User: The target is a DUF559 domain-containing protein from Eggerthellaceae, possibly a single domain of it. Where does this 82-residue minibinder sit?

Target: MGDDVYACSPAFAFTRSAVELDFAELVLLGYEITGSYRLDSNSEQGFFSAPPLVSHSALVSVSSQGNLLGANKAENALRFVSSGSASPMESALAMLLSMPKAKGGYGLPSPQLNAAVEVPKGDWRVAYGRQFRCDLLWPTASLCVEYDSDMFHTGSQKIAHDARRRNALSSLGFTVITATKSQVTSIPGLDQLAYQVAKGLGVRLRMERVNRKAQRALLDCAVGGSRSSRQASRISQ

Starting binder: MVIFIFRLRSGRIVIYVSVKDDDGRLLAFVFVLSPSEFDEESLRKKIKEAEPDLDEDTIERVIKALLEKGIKNSNSIFFIEE

Folding the sequences together gives this model.
């Protein structure tokens, strides 16, 4: 497995992409290639489930070779990539919450993504199962953030399912915060969400240090571009 | 030749190319497009900026592959092997 194999790998392509991408774009690419989804404008929800293209550890292994173009920036970007994201909005939320304030994030601890919470055997009947999946999980704080898209299913059936799920997690001692599309697509909504997460983590969040110019750019990068760019998409819901 | 196409949610398109030139030398380079720049004129400009010494035959092979196979694929991650 010589240099030719390396030159053809997704990890090498990621590292070389650091030469051309700004930092937020490179972090986003890291989420997308280590995530369990593919964007697809033809899909009803704009993405579909697929295996990760490459592991986070493979990206770190390649970028830690300091002689490659883009290696330093790629290695730094990977510090803000959490692997295993199941959707573009999980990736966007993780970026917005955890990236440094100077880069427009809230500087909060990185979550685990698409993570299973094991239910103790004594709680299986109450929990209606052996495990739950959280979109974003901070296990030491027993804190879960769930992204709730506004438009995928019939409202009553989804509301009932979500209530059962929230009740089960609460009975296990988890704090569950629901993030909606309208919250994550506006700065006031993001501030409210970030404050709720910080409170659940037991940390003080100093909003005055958030670079708002960088945050608007980060939001456009991670969630969606300008109105004209989004109007070209047929899958907006 | 191997090409990776990464379509970011932001709308930008990252093109990574690994190709052998007319001397048999393996080259790798990357460039970035907006969605409106996925056309022959823009691709040629970007390729020449990324690899100024690349021979015209190789440039044409890369452009042909991108226009024939890459432009029609809507997936966020796609690769071409020729």
């Amino acid at each position: 497995m010589g240099d030719d194999v390396y030159a053809c790998s997704p990890a090498f392509a990621f590292t070389r992409s650091a030469v051309e991408l700004d930092f937020a774009e490179l972090v986003l690419l890291g989420y997308e290639i280590t995530g369990s989804y593919r964007l697809d404008s033809n899909s009803e929800q704009g993405f579909f489930s697929a295996p990760p293209l490459v592991s986070h550890s493979a990206l770190v292994s390649v970028s830690s070779q300091g002689n490659l173009l883009g290696a330093n920036k790629a290695e730094n970007a990977l510090r803000f990539v959490s692997s295993g994201s199941a959707s573009p909005m999980e990736s966007a939320l993780a970026m917005l919450l955890s990236m440094p304030k100077a880069k427009g994030g809230y500087g909060l601890p990185s979550p685990q993504l698409n993570a299973a919470v094991e239910v103790p055997k004594g709680d299986w009947r109450v929990a209606y199962g052996r495990q739950f999946r959280c979109d974003l999980l901070w296990p030491t704080a027993s804190l879960c953030v769930e992204y709730d898209s506004d438009m995928f299913h019939t409202g009553s059936q989804k509301i009932a399912h979500d209530a059962r799920r929230r009740n089960a997690l609460s009975s296990l001692g988890f704090t569950v915060i629901t993030a909606t599309k309208s919250q994550v697509t506006s700065i006031p909504g993001l501030d409210q969400l970030a404050y709720q997460v910080a409170k659940g983590l037991g940390v003080r969040l100093r909003m005055e240090r958030v670079n708002r110019k960088a945050q608007r750019a980060l939001l456009d990068c991670a969630v969606g571009g300008s109105r004209s760019s989004r109007q070209a998409s047929r899958i907006s819901q | 030749m191997v090409i990776f196409i990464f379509r970011l949610r932001s709308g930008r398109i990252v093109i990574y190319v690994s190709v052998k030139d007319d001397d048999g030398r393996l080259l790798a380079f990357v460039f970035v497009l907006s969605p409106s720049e996925f056309d022959e004129e823009s691709l040629r400009k970007k390729i020449k900026e990324a690899e100024p010494d690349l021979d015209e035959d190789t440039i044409e092979r890369v452009i042909k592959a991108l226009l024939e196979k890459g432009i029609k694929n809507s997936n966020s991650i796609f690769f071409i092997e020729e």

Advisor: Its strands lie across a largely helical surface, including the target's A13, L29 and I33, while its loops reach the target's L39 to N42 and the region around A222. Every structure and binding outcome here is predicted, not measured.

User: What does R12Q/L26V do to the starting binder?

Advisor: R12, on strand 2, forms a salt bridge with the target's E25, and L26, on strand 3, touches the target's D4. Predicted affinity is essentially unchanged, so the start remains the running best. Q12 hydrogen-bonds to E25 and V26 has no lasting contact, suggesting that neither original interaction is essential.

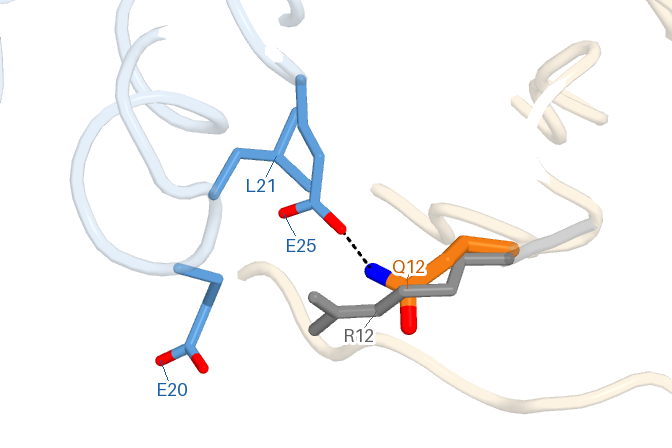
R12Q beside target E20, L21 and E25, with the old side chain gray, the new one orange and target residues blue. These views use one predicted model apiece and draw its polar contacts as dashes; only those that persist from model to model count as bonds in the text.

User: And F4A/R12L/V32E?

Advisor: F4, on strand 1, covers the target's C8, S9, P10 and A13, R12 pairs with its E25, and V32, on strand 3, meets its E20. The mutant is predicted to weaken binding greatly and is dropped. No reliable placement emerges. Lost aromatic bulk, a lost salt bridge and repulsion between glutamates could all contribute.

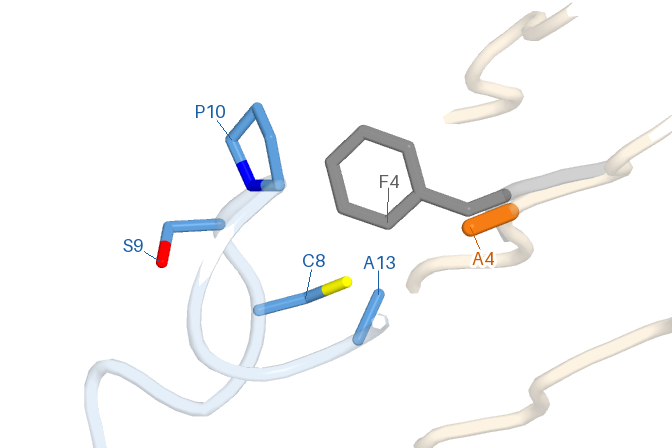
F4A beside target C8, S9, P10 and A13.

User: What about R12Y/A28W?

Advisor: R12 has its salt bridge, and A28, on strand 3, makes a backbone hydrogen bond to the target's R16. Predicted affinity decreases, so the start stays. Y12 turns to the target's S228, R230 and Q231, while W28 rests against its A7 and R16. The new contacts may not repay the lost polar bonds.

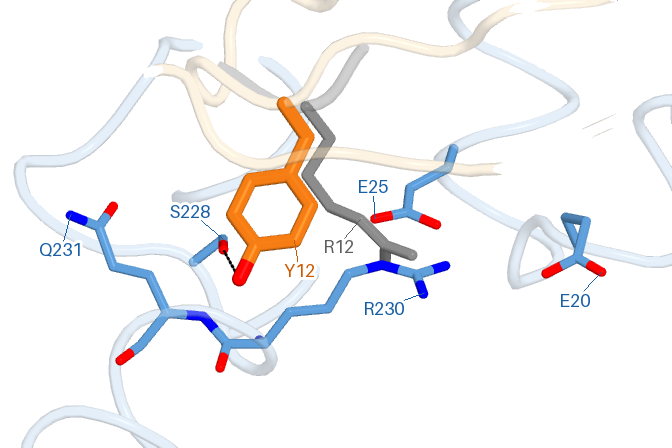
R12Y with target E25, S228, R230 and Q231.

User: How does F4W/R12K/V30T fare?

Advisor: F4 lies on the target's C8 to A13 patch, R12 pairs with its E25, and V30, on strand 3, touches its S17 and E20. This mutant is predicted to strengthen binding and becomes the running best. On the target, W4 reaches S9 and L53, K12 keeps the salt bridge and adds L21, and T30 meets R16 and S17. A broader ring and a hydroxyl among polar neighbours may help, but no replacement is isolated.

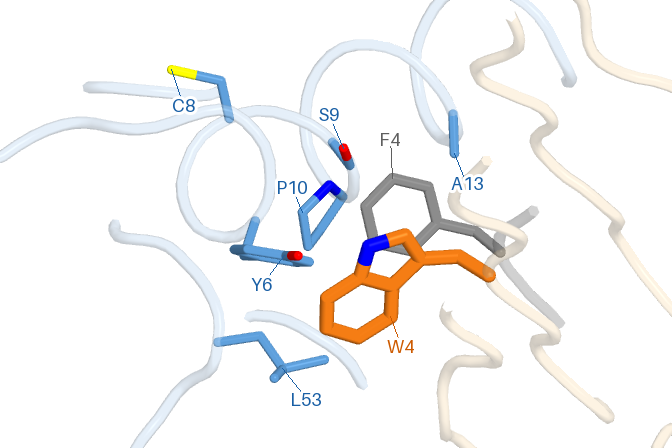
F4W with target S9, P10, A13 and L53.

User: What if that design takes F29Y?

Advisor: F29, on strand 3, only grazes the target's R16. The replacement is predicted to be harmless, without a gain, and is not kept. Y29 makes no consistent contact, so its hydroxyl probably has little to offer.

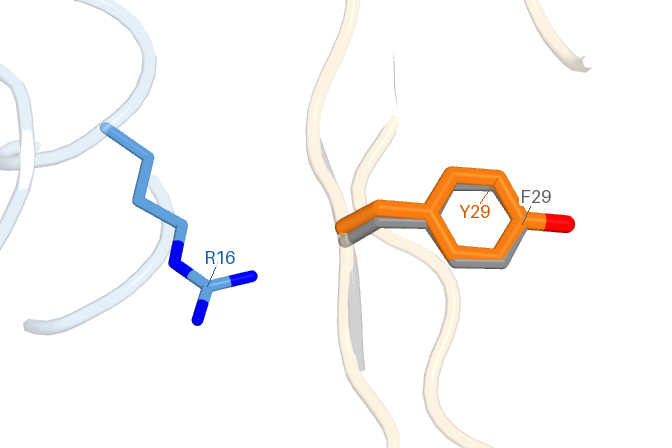
F29Y near target R16.

User: And L8N/R9V/V14L?

Advisor: On strand 1, L8 touches the target's L21, E25 and L29. The loop residue R9 contacts the target's L39, P88 and V223 and hydrogen-bonds to the backbone of A222 and V223. V14, on strand 2, meets the target's S17 and L21. The mutant scores below the running best and is set aside. The binder shifts: N8 hydrogen-bonds to E25, V9 touches the target's G225, and L14 adds its E20. Losing leucine's nonpolar contacts and arginine's hydrogen bonds plausibly costs more than these return.

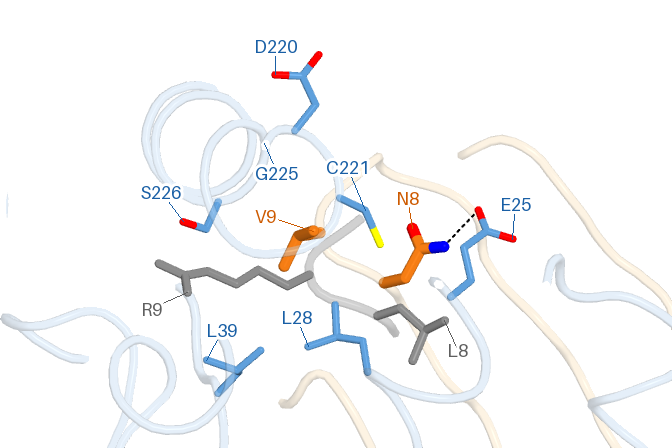
R9V and L8N with target E25, L39 and G225.

User: What does N75P do?

Advisor: N75, in a binder loop, rests against the target's F48. Proline is predicted to stabilize the complex and joins the running best. It keeps that contact, while a shift lets the binder's W4 hydrogen-bond to the target's C8 backbone and touch its A13. The previous mutant gains these too, so contacts alone don't explain the result. Proline may stiffen the loop.

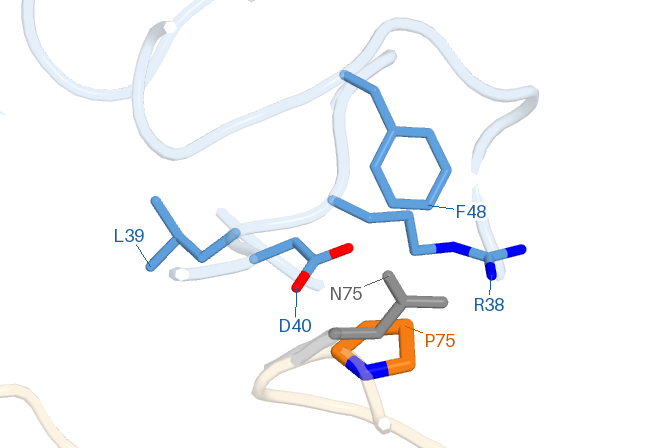
N75P with target L39, D40 and F48.

User: How about F6P/S18D/F29W?

Advisor: F6, on strand 1, sits against the target's A13, S17 and L29. S18, on strand 2, brushes its A7 and C8, and F29 skims its R16. Predicted affinity decreases sharply, and the mutant is discarded. The binder moves, P6 retains only L29, and neither D18 nor W29 engages the target. Proline removes the ring and may distort the strand, though the other replacements could contribute.

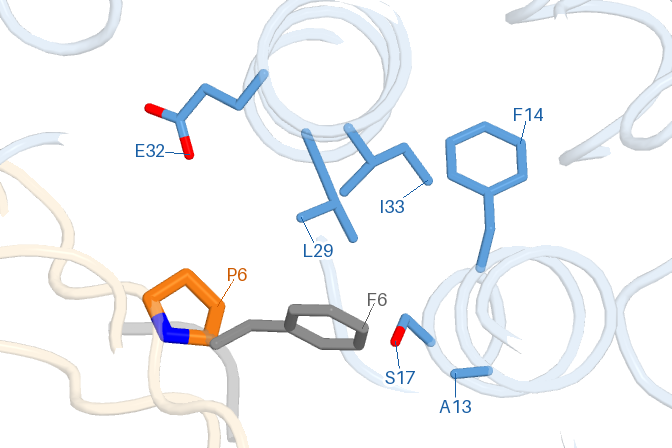
F6P with target A13, S17 and L29.

User: And F6N/K12R/F29L?

Advisor: F6 and F29 start as before, while K12 bonds to the target's E20 backbone and pairs with its E25. The combination is predicted to be very harmful and is not adopted. In a shifted pose, N6 touches the target's L29 and hydrogen-bonds to its E32, and L29 of the binder makes no stable contact. R12 preserves lysine's interactions, so the lost ring at position 6 is the likelier cause.

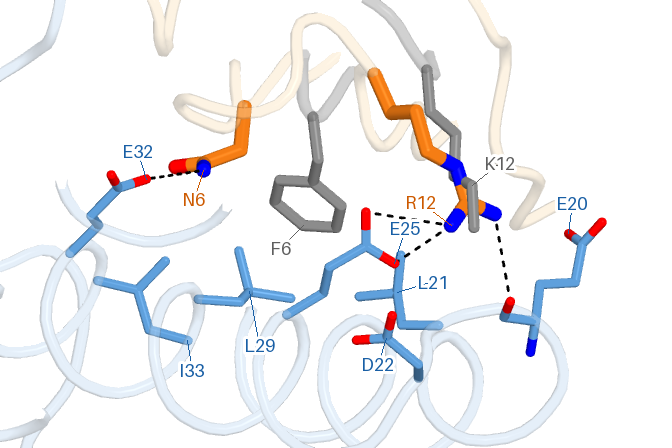
F6N and K12R with target E20, E25, L29 and E32.

User: What happens with F6Y/S10A/K12R?

Advisor: F6 and K12 have those same partners, and S10, in a loop, just reaches the target's E25. This mutant scores far below the running best, which stands. Y6 keeps phenylalanine's neighbours, A10 has no regular contact, and R12 retains only the salt bridge. The contacts hardly explain so large a drop, though burying tyrosine's hydroxyl might be costly.

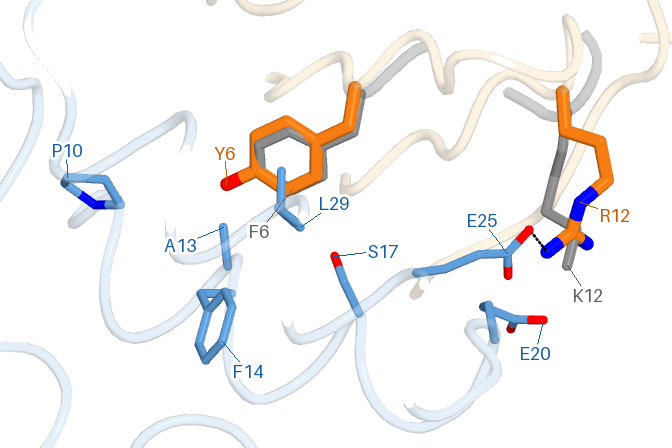
F6Y and K12R with target A13, S17, E25 and L29.

User: What about W4V/L8H/F31H?

Advisor: W4 bonds to the target's C8 backbone and covers its P10, A13 and L53. L8 meets the target's L21 and E25, and F31, on strand 3, grazes its E20. The mutant is predicted to destabilize the complex greatly and is rejected. As the binder shifts, V4 touches only the target's S9, H8 contacts its L29 and bonds to its E25 backbone, and H31 has no firm partner. Valine is probably too small here, but its effect is not isolated.

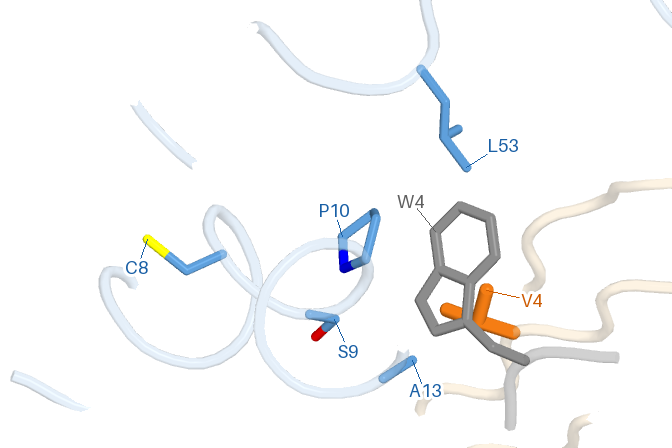
W4V with target C8, S9, P10, A13 and L53.

User: And R9Y?

Advisor: R9 hydrogen-bonds to the backbone of the target's A222 and V223. Tyrosine is predicted to weaken binding, so arginine stays. Y9 lies against both residues and the target's L39, G225 and S226, but without those bonds. Arginine's hydrogen-bond donors probably suit this backbone better than a ring does.

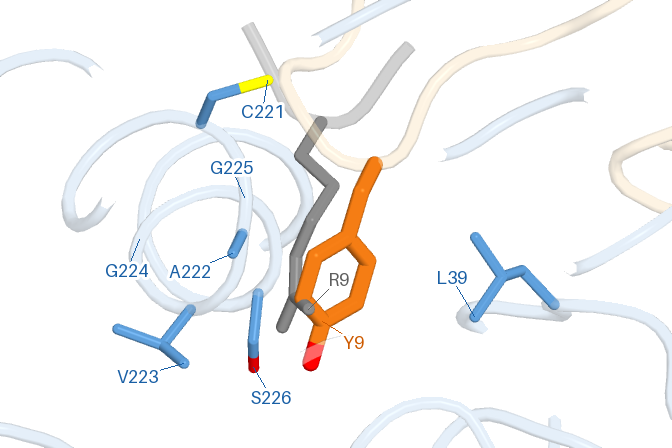
R9Y with target L39, A222, V223, G225 and S226.

User: How does F78L compare?

Advisor: F78, on strand 4, has no persistent target contact. The mutant scores about level with the running best and is not carried forward. L78 also stays clear of the target, which likely explains the tolerance.

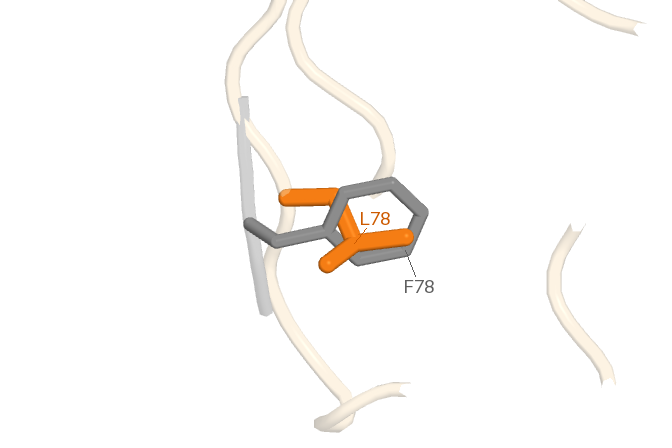
F78L, with no target residue close enough to draw.

User: What about S18V/S74T?

Advisor: S18 lightly touches the target's A7 and C8, and S74, in a loop, skims its D40 and N42. Predicted affinity increases, making this the running best. V18 settles against A7 and C8, while T74 hydrogen-bonds to D40 and N42. Each seems to match its surroundings, nonpolar for valine and polar for threonine, though their shares cannot be separated.

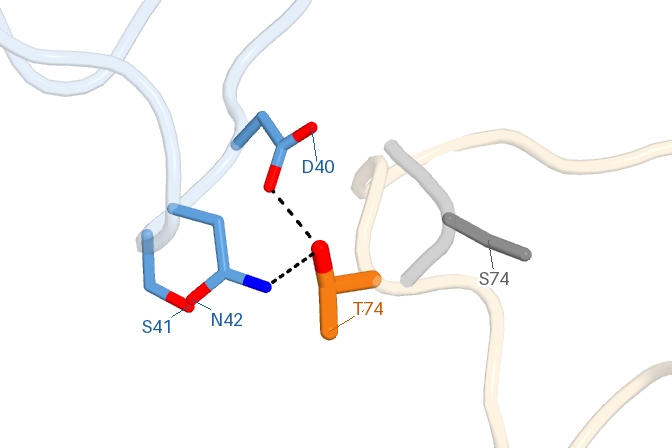
S74T with target D40, S41 and N42.

User: And F6Q?

Advisor: F6 still contacts the target's A13, S17 and L29. This replacement alone is predicted to weaken binding greatly, so F6 remains. Q6 keeps L29 and hydrogen-bonds to the target's E32, but the binder shifts and its W4 loses the bond to the target's C8. A polar bond apparently cannot substitute for the ring's nonpolar fit.

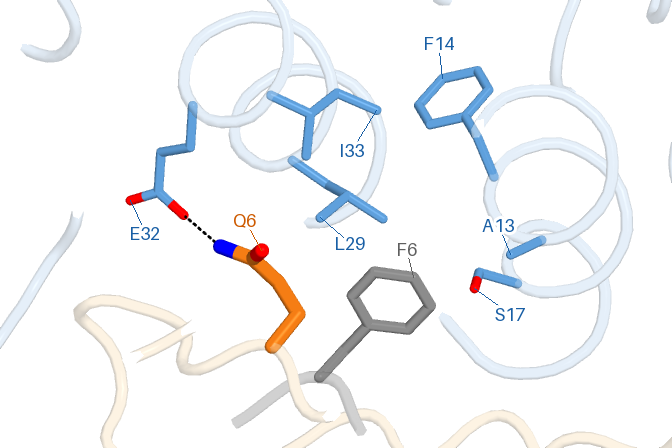
F6Q with target A13, S17, L29 and E32.

User: Which design is best overall, and what does this target want?

Advisor: The best carries F4W/R12K/S18V/V30T/S74T/N75P. It scores far above the start, with a confidently predicted interface.

Final binder: MVIWIFRLRSGKIVIYVVVKDDDGRLLAFTFVLSPSEFDEESLRKKIKEAEPDLDEDTIERVIKALLEKGIKNTPSIFFIEE

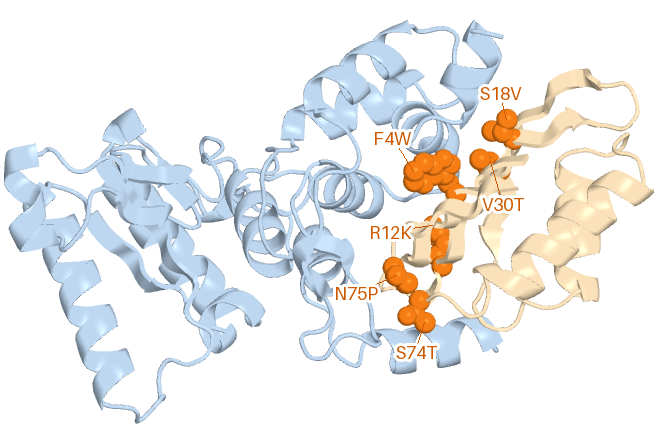
The final complex, with the target pale blue, the binder pale orange and side chains changed from the start as orange spheres.

The predictions favor phenylalanine at binder position 6, against the target's A13, S17 and L29, and a large aromatic at position 4, over its C8 to A13 patch. They favor arginine at position 9, near the target's A222, and a side chain at position 12 that can bond to its E25, with lysine in the best design.

In the binder's loop, they favor proline at 75, against the target's F48, followed by the unchanged S76 bonding to its L39 and I77 meeting its I33 and L53. V18, T30 and T74 also appear to suit their sites, though each arrives with other replacements. Positions 29 and 78 tolerate the conservative changes tested singly.

The predictions argue against glutamine at 6 and tyrosine at 9. From combined mutants, and so less certainly, they also discourage proline, asparagine or tyrosine at 6, small residues at 4, polar ones at 8, and leucine or tyrosine at 12.